# A Minibinder for Araneidae Kynurenine Formamidase

The surface covered by this binder is a mostly greasy patch of the target, built from a short helical stretch, the edge of a strand and a loop lying between them. The target is kynurenine formamidase from Araneidae, the orb-weaver spiders, an enzyme of tryptophan breakdown. The binder is a 74-residue helical minibinder. No laboratory measurements were made: the structures and the binding effects alike are computational predictions.

Target sequence: MDAPCHFAKGRWSVDQIPLDHLIAPAAVVDIKSRAEEDRDALVQVDDLENWEMLSGEKLDGHIVMIRSGWGNRWRDREAFIGTADNDTSKFHFPGVSKEAAKWLADNRDVYGVATETVSLDNGPSQDLIAHRTLLEKNIYGLENVANMEQIPLYGATLYVMPMKIGSASGAPTRIIATFPKILFAKEGRGVTERSLREIIIFNK

Starting binder sequence: MSEEEFEELKFMRENIEEFVEVAKFYGVNQKVIDLLKSMASSDDSDEEYAERFFEIPDGRTLLRFLFDNFPKDR

The two are predicted to dock like this:
């Protein structure tokens, strides 16, 4: 977890994040198809607005989860960050655009933004503008999030559990998602069954 | 559109009531649900139906979501 004070002086540290911001509905914004064609793909404002149109809900009170398909690359450094070495000029991975970060910060009361990638900004980013823009509004960041493919786009609740370290700018964080699963009756339609599904997140 | 996507759309159209139940259960916008029902019951060919479906903003994402959450076994 990147606490808001990590990039924004005077903003929340890990221990200052309200509990009702750590337990909230998930909004899974999917850019996987674009990221498959462009490893530097950016979440755009349209992606956020389309999520709202399809759900019929505004992003207010949600934790936004960016699904790029990158979580499956974790064990392959070159596939995950774009290079086998530590040369940051060769970084390639998806992120959040400046415009989308500003749109969230200015127009929605979102609690956090999660990414499967190593950073909220894309690999080529030189200014970390998505970090600065979001964290300035007390919107925390979650990076290196695994198993996003296992949660539904709508209807999940997240439990974000950072280590409570006083005045910390970041912490190891476990994330659990809970969501119901639909089943159809043997003889008919519309029978429901609920299940809990735990999501194990790799620590930064 | 791939052949797999075309067959998925054809299957969803033929089973629209079940897919509507999936969409309602997970909280898809009722206006989107009403659109899906209207398109499935139209006189469109399966090809015209598929073309209209992908005119929905993020329609490919919606298709994938509905299929990923469609009950596989009873």
């Amino acid at each position: 977890m990147d606490a808001p004070c990590h990039f924004a002086k005077g903003r929340w540290s890990v221990d200052q994040i309200p509990l009702d911001h750590l337990i909230a509905p998930a909004a899974v914004v999917d850019i996987k198809s674009r990221a498959e064609e462009d490893r530097d793909a950016l979440v755009q404002v349209d992606d956020l607005e389309n999520w709202e149109m399809l759900s019929g809900e505004k992003l207010d009170g949600h934790i936004v989860m960016i699904r790029s398909g990158w979580g499956n690359r974790w064990r392959d450094r070159e596939a995950f960050i774009g290079t086998a070495d530590n040369d940051t000029s060769k970084f390639h991975f998806p992120g959040v655009s400046k415009e989308a970060a500003k749109w969230l910060a200015d127009n929605r009361d979102v609690y956090g933004v999660a990414t499967e990638t190593v950073s909220l900004d894309n690999g080529p980013s030189q200014d970390l503008i998505a970090h600065r823009t979001l964290l300035e509004k007390n919107i925390y960041g979650l990076e290196n999030v695994a198993n996003m493919e296992q949660i539904p786009l709508y209807g999940a609740t997240l439990y974000v559990m950072p280590m409570k370290i006083g005045s910390a700018s970041g912490a190891p964080t476990r994330i659990i998602a809970t969501f119901p699963k639909i089943l159809f009756a043997k003889e008919g339609r519309g029978v429901t069954e609920r299940s809990l599904r735990e999501i194990i997140i790799f620590n930064k | 559109m791939s052949e797999e996507e075309f067959e998925e759309l054809k299957f969803m159209r033929e089973n629209i009531e079940e897919f509507v139940e999936v969409a309602k259960f997970y909280g898809v916008n009722q206006k989107v649900i009403d659109l899906l029902k209207s398109m499935a019951s139209s006189d469109d060919s399966d090809e015209e139906y598929a073309e209209r479906f992908f005119e929905i903003p993020d329609g490919r994402t919606l298709l994938r979501f509905l299929f990923d959450n469609f009950p596989k076994d009873r």

On the target, the helical stretch supplied Asn50, Met53 and Leu54, with Ser55 and Gly56 just beyond. The loop supplied Pro152, Leu153 and Tyr154, and the strand ran from Pro180 to Phe184. In the starting model, binder helix 1 lay along the strand through Val22, Phe25 and Tyr26. The loop after it placed Val28 against target Tyr154 and Asn29 at the helical stretch. Binder helix 4 brought Leu62 to target Leu54 and Phe65 to the 152–154 loop, and the tail after it reached target Phe184. The starting design was the first baseline; each trial below was compared with the baseline of its moment.

## 1. Trial 1: p.Tyr26Phe, p.Phe70Leu and p.Pro71Met

This trial combined one mutation in helix 1 with two in the C-terminal tail. Once the three were introduced, the interaction between this binder and the target was predicted to weaken, so the baseline stayed as it was. Tyr26 had rested against target Pro152 and Ile182, and its side chain had hydrogen-bonded to the backbone of Pro180 and Ile182. Phe26 kept the packing but lost both hydrogen bonds. Leu70 still met target Phe184, while Met71 lost the contacts Pro71 had made with Ile182, Leu183 and Phe184. The missing hydroxyl of Tyr26 may have contributed, but the trial cannot separate the three mutations.

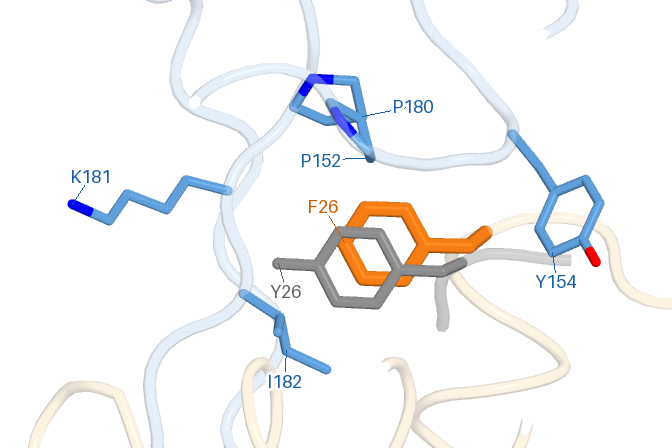
Close-up of p.Tyr26Phe, with target residues Pro152, Tyr154, Pro180, Lys181 and Ile182. These views use one predicted model apiece and draw its polar contacts as dashes; the discussion ignores those that don't recur across predictions.

## 2. Trial 2: p.Phe65Trp

The mutation p.Phe65Trp, in helix 4, left the predicted hold of the binder on the target, versus the baseline, much looser. It was not carried forward. Phe65 had sat against target Pro152, Leu153 and Tyr154; Trp65 kept the first two neighbors and lost Tyr154. New contacts appeared elsewhere, from Glu21 to target Phe184 and from Thr61 to target Asp30, without rescuing the prediction. Tryptophan is larger than phenylalanine, and the likely inference is that this part of the loop had no room for the extra bulk.

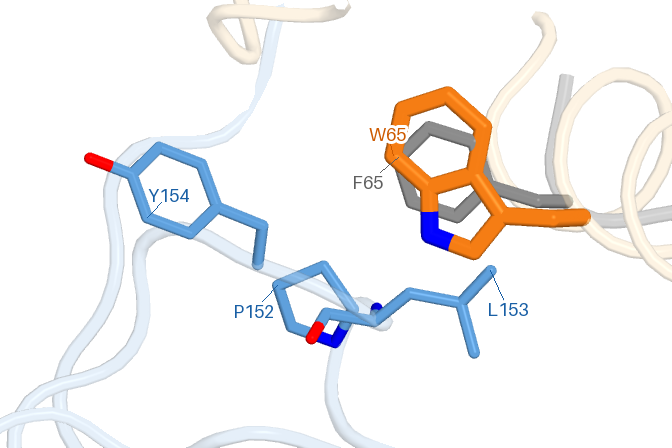
Close-up of p.Phe65Trp, with target residues Pro152, Leu153 and Tyr154.

## 3. Trial 3: p.Thr61Asn, p.Asn69Gln and p.Phe70Tyr

Two mutations in helix 4 and one in the tail were made together. Quick pass on the trio: it seemed to help binding, as far as the model could tell, and the triple mutant became the new baseline. Thr61 had only grazed target Asp30 and Leu153. Asn61 settled against Asp30, and its side chain hydrogen-bonded to that residue's backbone. Gln69 skimmed target Pro152 and Ile182 much as Asn69 had, and Tyr70 stayed against target Phe184. Nearby, binder Asp58 no longer sat close to the like-charged target Asp47 and instead met target Leu54. The new hydrogen bond from Asn61 is a plausible source of the gain, though no mutation was tested alone.

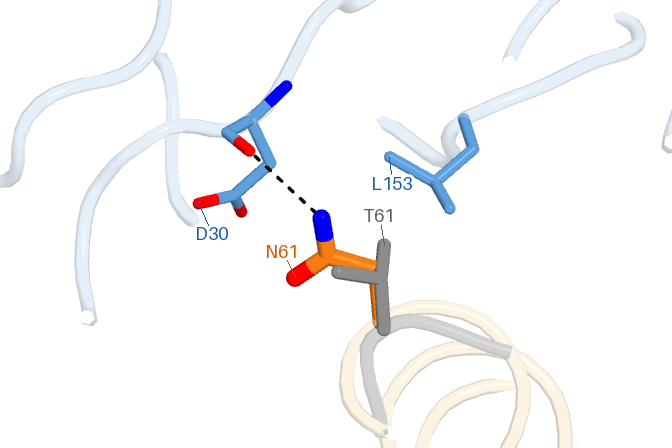
Close-up of p.Thr61Asn, with target residues Asp30 and Leu153.

## 4. Trial 4: p.Phe25Val

Basically, p.Phe25Val, in the middle of helix 1, pushed predicted binding upward, and it was carried into the baseline. Phe25 had lain across target Pro180, Lys181 and Ile182; the smaller Val25 kept Pro180 and Ile182 and gave up Lys181. Its neighbor Tyr26 changed too. It gained packing against target Tyr154 and a backbone-to-backbone hydrogen bond with Gly155, while its side chain lost the hydrogen bond to the backbone of Ile182. Asp58 also left target Leu54. A smaller side chain at 25 may have let the helix settle closer to the loop, which would explain how less contact at one position accompanied a better prediction.

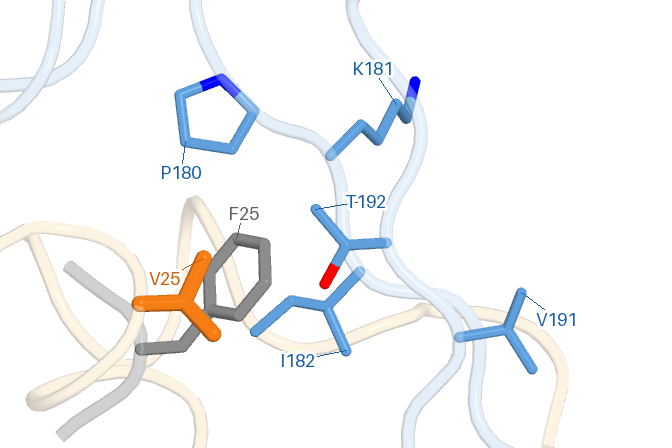
Close-up of p.Phe25Val, with target residues Pro180, Lys181, Ile182, Val191 and Thr192.

## 5. Trial 5: p.Ser41Ala

Once p.Ser41Ala was introduced in helix 2, the interaction between this binder and the target was predicted to persist essentially unaltered. The baseline did not change. Neither Ser41 nor Ala41 had a steady contact with the target, so swapping a small polar side chain for a small nonpolar one had nothing at the interface to disturb.

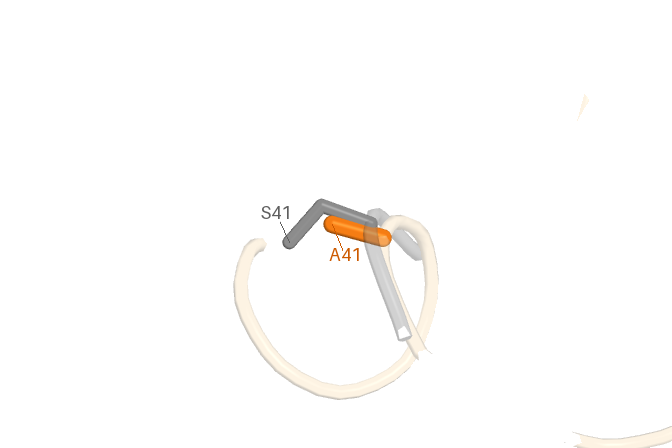
Close-up of p.Ser41Ala, with no target residue close enough to be drawn.

## 6. Trial 6: p.Leu62Phe

The mutation p.Leu62Phe, in helix 4, left the modelled hold of the binder on the target tighter than the baseline's, and Phe62 was kept. Leu62 had rested on target Leu54 alone. Phe62 held that contact and added target Tyr154, linking the helical stretch to the loop, while Asp58 lost its contact with target Asn50. The larger aromatic ring probably suited the greasy ground between Leu54 and Tyr154.

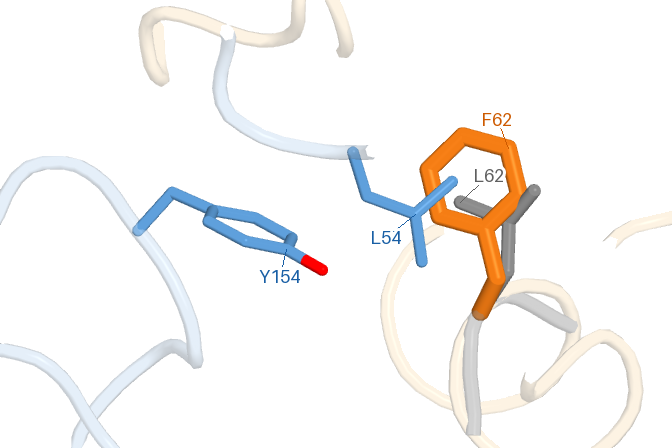
Close-up of p.Leu62Phe, with target residues Leu54 and Tyr154.

## 7. Trial 7: p.Val28Ala

Quick pass on p.Val28Ala, in the loop after helix 1: by prediction, it seemed to hurt binding badly. The baseline kept Val28. That valine had sat against target Tyr154, whereas Ala28 only brushed Ser55. Losses spread to its neighbors: Tyr26 lost its backbone hydrogen bond with target Gly155, and Asn29 lost both its side-chain hydrogen bond to the backbone of Met53 and its backbone bond with Leu54. Alanine was probably too small to fill the space beside Tyr154 and hold the loop in place.

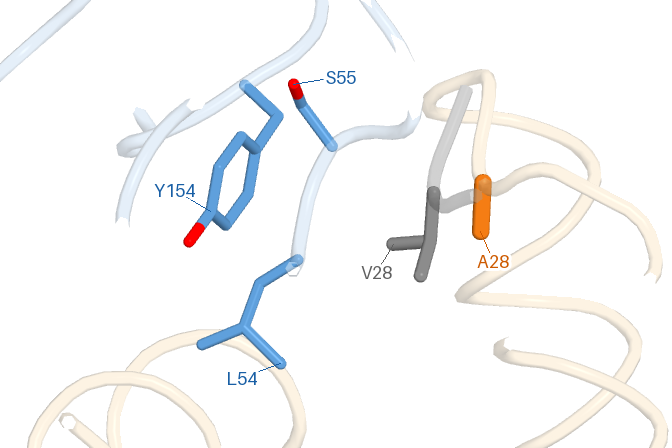
Close-up of p.Val28Ala, with target residues Leu54, Ser55 and Tyr154.

## 8. Trial 8: p.Gln69Val

Basically, p.Gln69Val, near the end of helix 4, pushed predicted binding nowhere, and Gln69 remained in the baseline. Gln69 had lain against target Pro152, while the shorter Val69 merely skimmed it. Elsewhere, Val22 picked up target Phe184 and Pro71 let go of Leu183. The small gains and losses may have offset one another.

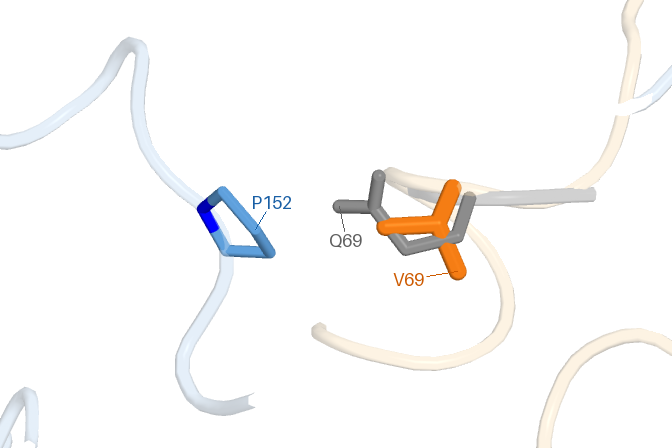
Close-up of p.Gln69Val, with target residue Pro152.

## 9. Trial 9: p.Glu21Lys

Once p.Glu21Lys was introduced in helix 1, the interaction between this binder and the target was expected to persist about as before, and the baseline stood. Glu21 had lightly touched target Ile182 and Phe184. Lys21 did the same and also grazed Gly190. The charge was reversed, yet neither side chain made a firm contact, which probably explains the small effect.

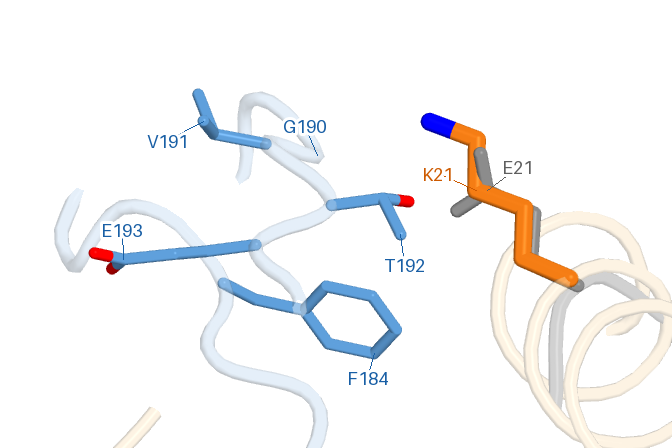
Close-up of p.Glu21Lys, with target residues Phe184, Gly190, Val191, Thr192 and Glu193.

## 10. Trial 10: p.Asn29Ser, p.Asn61His and p.Asp73Glu

This trial changed the loop after helix 1, helix 4 and the tail at once. Together the mutations left the predicted hold of the binder on the target, versus the baseline, much looser, and none was carried forward. Asn29 had used its side chain to hydrogen-bond to the backbone of target Met53, and had packed against Ser55 and Gly56. Ser29 lost all of that, keeping only the backbone bonds with Leu54 and Ser55. His61 stayed against target Asp30 but lost the hydrogen bond Asn61 had made to its backbone. Glu73 grazed Leu183, where Asp73 had no steady contact. Two lost side-chain hydrogen bonds fit the decline, but their shares cannot be told apart.

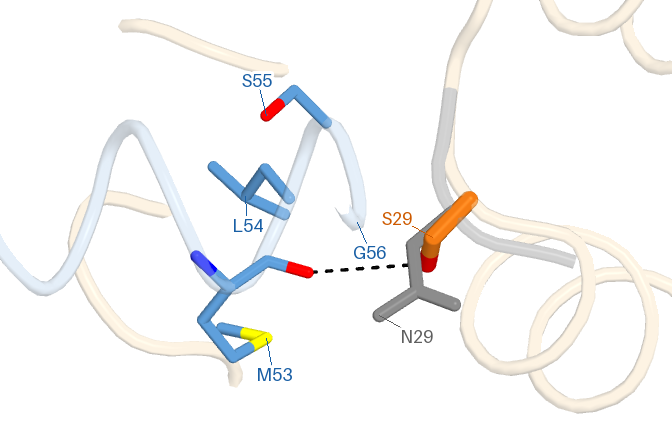
Close-up of p.Asn29Ser, with target residues Met53, Leu54, Ser55 and Gly56.

## 11. Trial 11: p.Pro71Leu

Quick pass on p.Pro71Leu, in the tail: it seemed binding-neutral in the predictions, so the baseline kept Pro71. The proline had met target Ile182, Leu183 and Phe184, and Leu71 held none of them steadily. Asp73 moved onto Leu183, while Gln69 came away from Pro152. The contacts alone do not explain why so visible a loss cost so little.

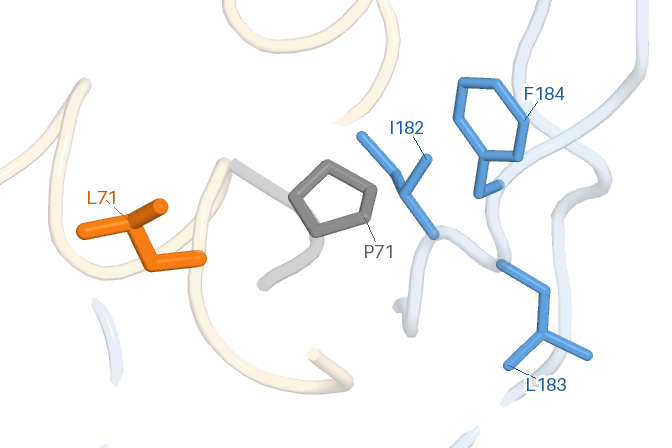
Close-up of p.Pro71Leu, with target residues Ile182, Leu183 and Phe184.

## 12. Trial 12: p.Phe65Ile

Basically, p.Phe65Ile, in helix 4, pushed predicted binding sharply downward, and Phe65 stayed in the baseline. Phe65 had covered target Pro152, Leu153 and Tyr154. For Ile65 the model offered no placement reliable enough to read contacts from. Isoleucine is greasy but lacks an aromatic ring, so grease alone was probably not sufficient here. Trp65, which had the ring but more bulk, had also fared far worse.

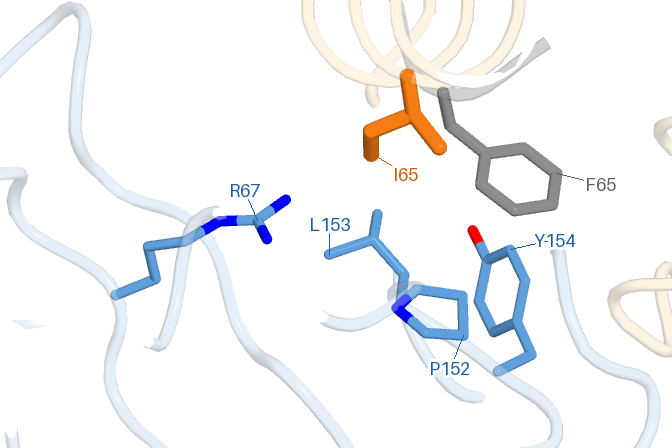
Close-up of p.Phe65Ile, with target residues Arg67, Pro152, Leu153 and Tyr154.

## 13. Trial 13: p.Arg74Met

Once p.Arg74Met was introduced at the binder's last residue, the interaction with the target was predicted to persist with little change. The baseline was retained. Arg74 had no steady contact; Met74 came to rest on target Phe184. One more greasy contact at the chain end brought no clear benefit, perhaps because other binder residues already covered Phe184.

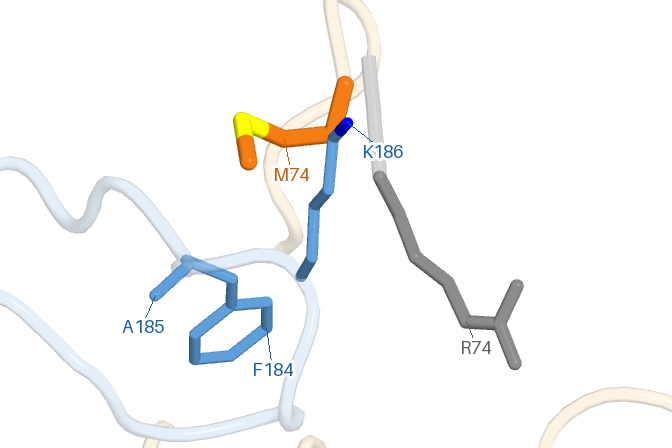
Close-up of p.Arg74Met, with target residues Phe184, Ala185 and Lys186.

## 14. Trial 14: p.Glu21Val

The mutation p.Glu21Val, in helix 1, left the computed hold of the binder on the target, versus the baseline, about as it was, and Glu21 was kept. Glu21 had only skimmed Ile182 and Phe184, while Val21 packed against Phe184. Lys21 had been neutral as well, so this position, at the rim of the contact area, appeared tolerant of charge and of grease.

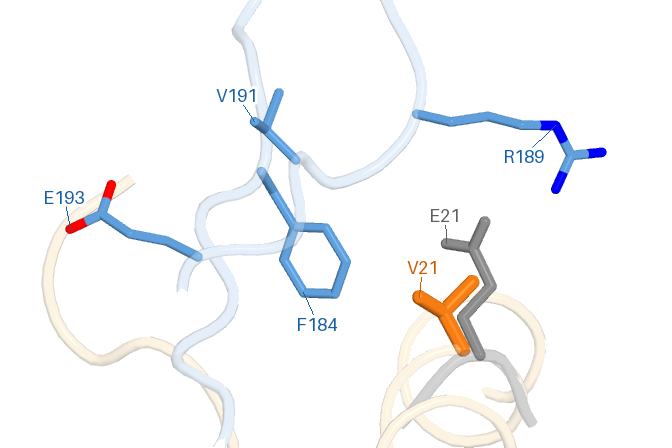
Close-up of p.Glu21Val, with target residues Phe184, Arg189, Val191 and Glu193.

## 15. Trial 15: p.Pro71Glu

Quick pass on p.Pro71Glu, in the tail: it seemed binding-neutral, again by prediction, and the baseline was unchanged. Glu71 lost the contacts of Pro71 with target Ile182, Leu183 and Phe184, while Val22 gained Phe184. Leu71 had behaved similarly, which suggests that the contacts made by Pro71 were largely dispensable.

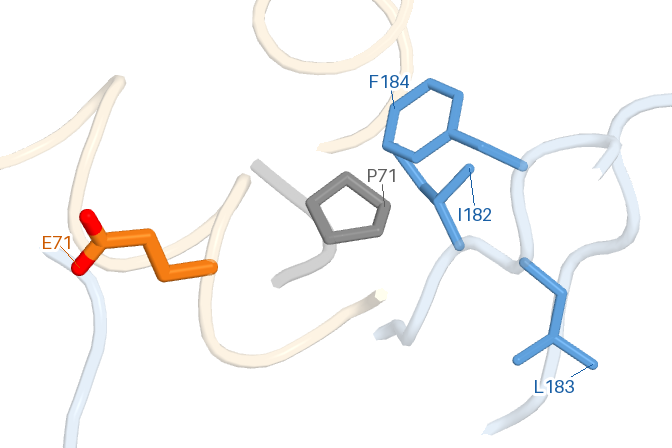
Close-up of p.Pro71Glu, with target residues Ile182, Leu183 and Phe184.

## 16. Trial 16: p.Val22Trp, p.Tyr26Val and p.Pro57Trp

Two mutations fell in helix 1 and one in the loop before helix 4. Basically, the trio pushed predicted binding steeply downward, and the baseline was left alone. Val22 had rested on target Ile182, and Pro57 on Met53. Tyr26 had touched Pro152, Tyr154, Pro180 and Ile182, with a backbone hydrogen bond to Gly155 and a side-chain one to the backbone of Pro180. The model gave no dependable placement for any of the three replacements. Valine cannot make the side-chain hydrogen bond of Tyr26, and two tryptophans add much bulk, but the damage cannot be assigned to any one of them.

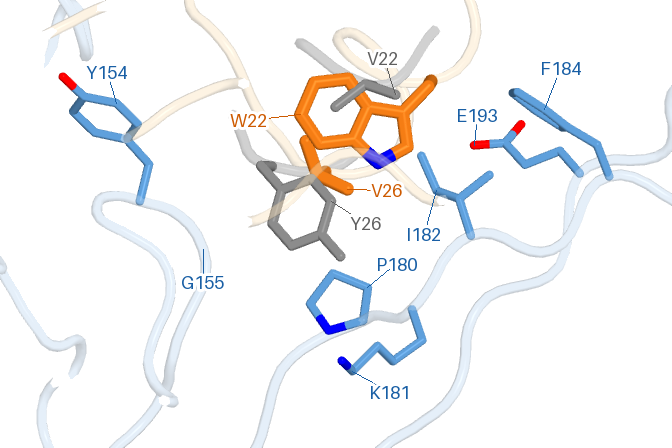
Close-up of p.Tyr26Val and p.Val22Trp, laid onto the earlier design's pose, with target residues Tyr154, Gly155, Pro180, Lys181, Ile182, Phe184 and Glu193.

## 17. Trial 17: p.Asn29Val

Once p.Asn29Val was introduced in the loop after helix 1, the interaction between this binder and the target was predicted to weaken, and Asn29 was retained. Val29 still packed against target Ser55 and Gly56, added Leu54, and kept its backbone bond with Leu54. It lost the backbone bond with Ser55 and the side-chain hydrogen bond to the backbone of Met53. Valine's nonpolar side chain cannot replace that last bond, which probably mattered more than the added packing.

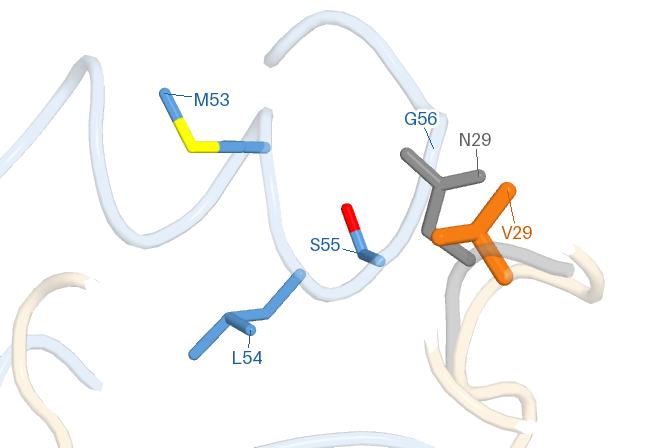
Close-up of p.Asn29Val, with target residues Met53, Leu54, Ser55 and Gly56.

## The Final Design

The best design overall was the baseline set in Trial 6, predicted to bind far better than the starting design. It carried p.Phe25Val, p.Thr61Asn, p.Leu62Phe, p.Asn69Gln and p.Phe70Tyr.

Final binder sequence: MSEEEFEELKFMRENIEEFVEVAKVYGVNQKVIDLLKSMASSDDSDEEYAERFFEIPDGRNFLRFLFDQYPKDR

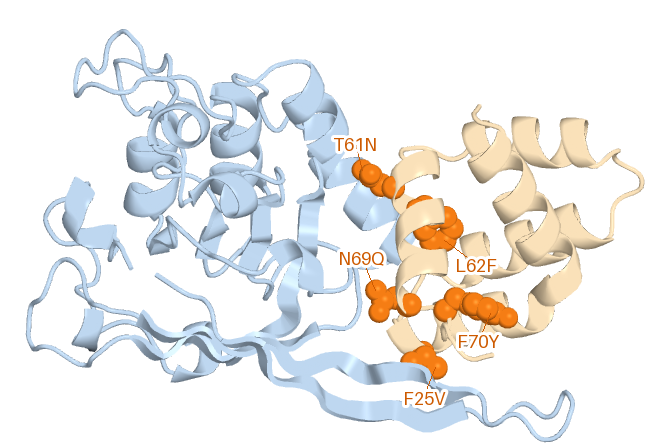
The whole final complex, with the target in pale blue, the binder in pale orange and the side chains that differ from the start as orange spheres.

## What This Target Wants from a Binder

The predictions favored a binder that fills the greasy ground around target Tyr154 with side chains of the right size. Position 65 wanted phenylalanine: tryptophan and isoleucine each did far worse alone. Position 62 gained from phenylalanine over leucine, and position 28 needed valine rather than alanine. Against the strand, position 25 did better with valine than with phenylalanine, so bigger was not always better.

The predictions also favored polar side chains that reach the target's backbone. Asn29, bonded to Met53, was worth keeping, since valine alone weakened the prediction. Asn61, bonded to Asp30, and Tyr26, bonded to Pro180, look valuable too, but their mutations were only tested in company, so that advice is tentative.

Positions 21, 69, 71 and 74 tolerated the single mutations tried there, and position 41 lay away from the interface. These are places to adjust other properties rather than to seek affinity. The changes to avoid are shrinking Val28, reshaping Phe65 and trading the hydrogen-bonding side chain of Asn29 for grease.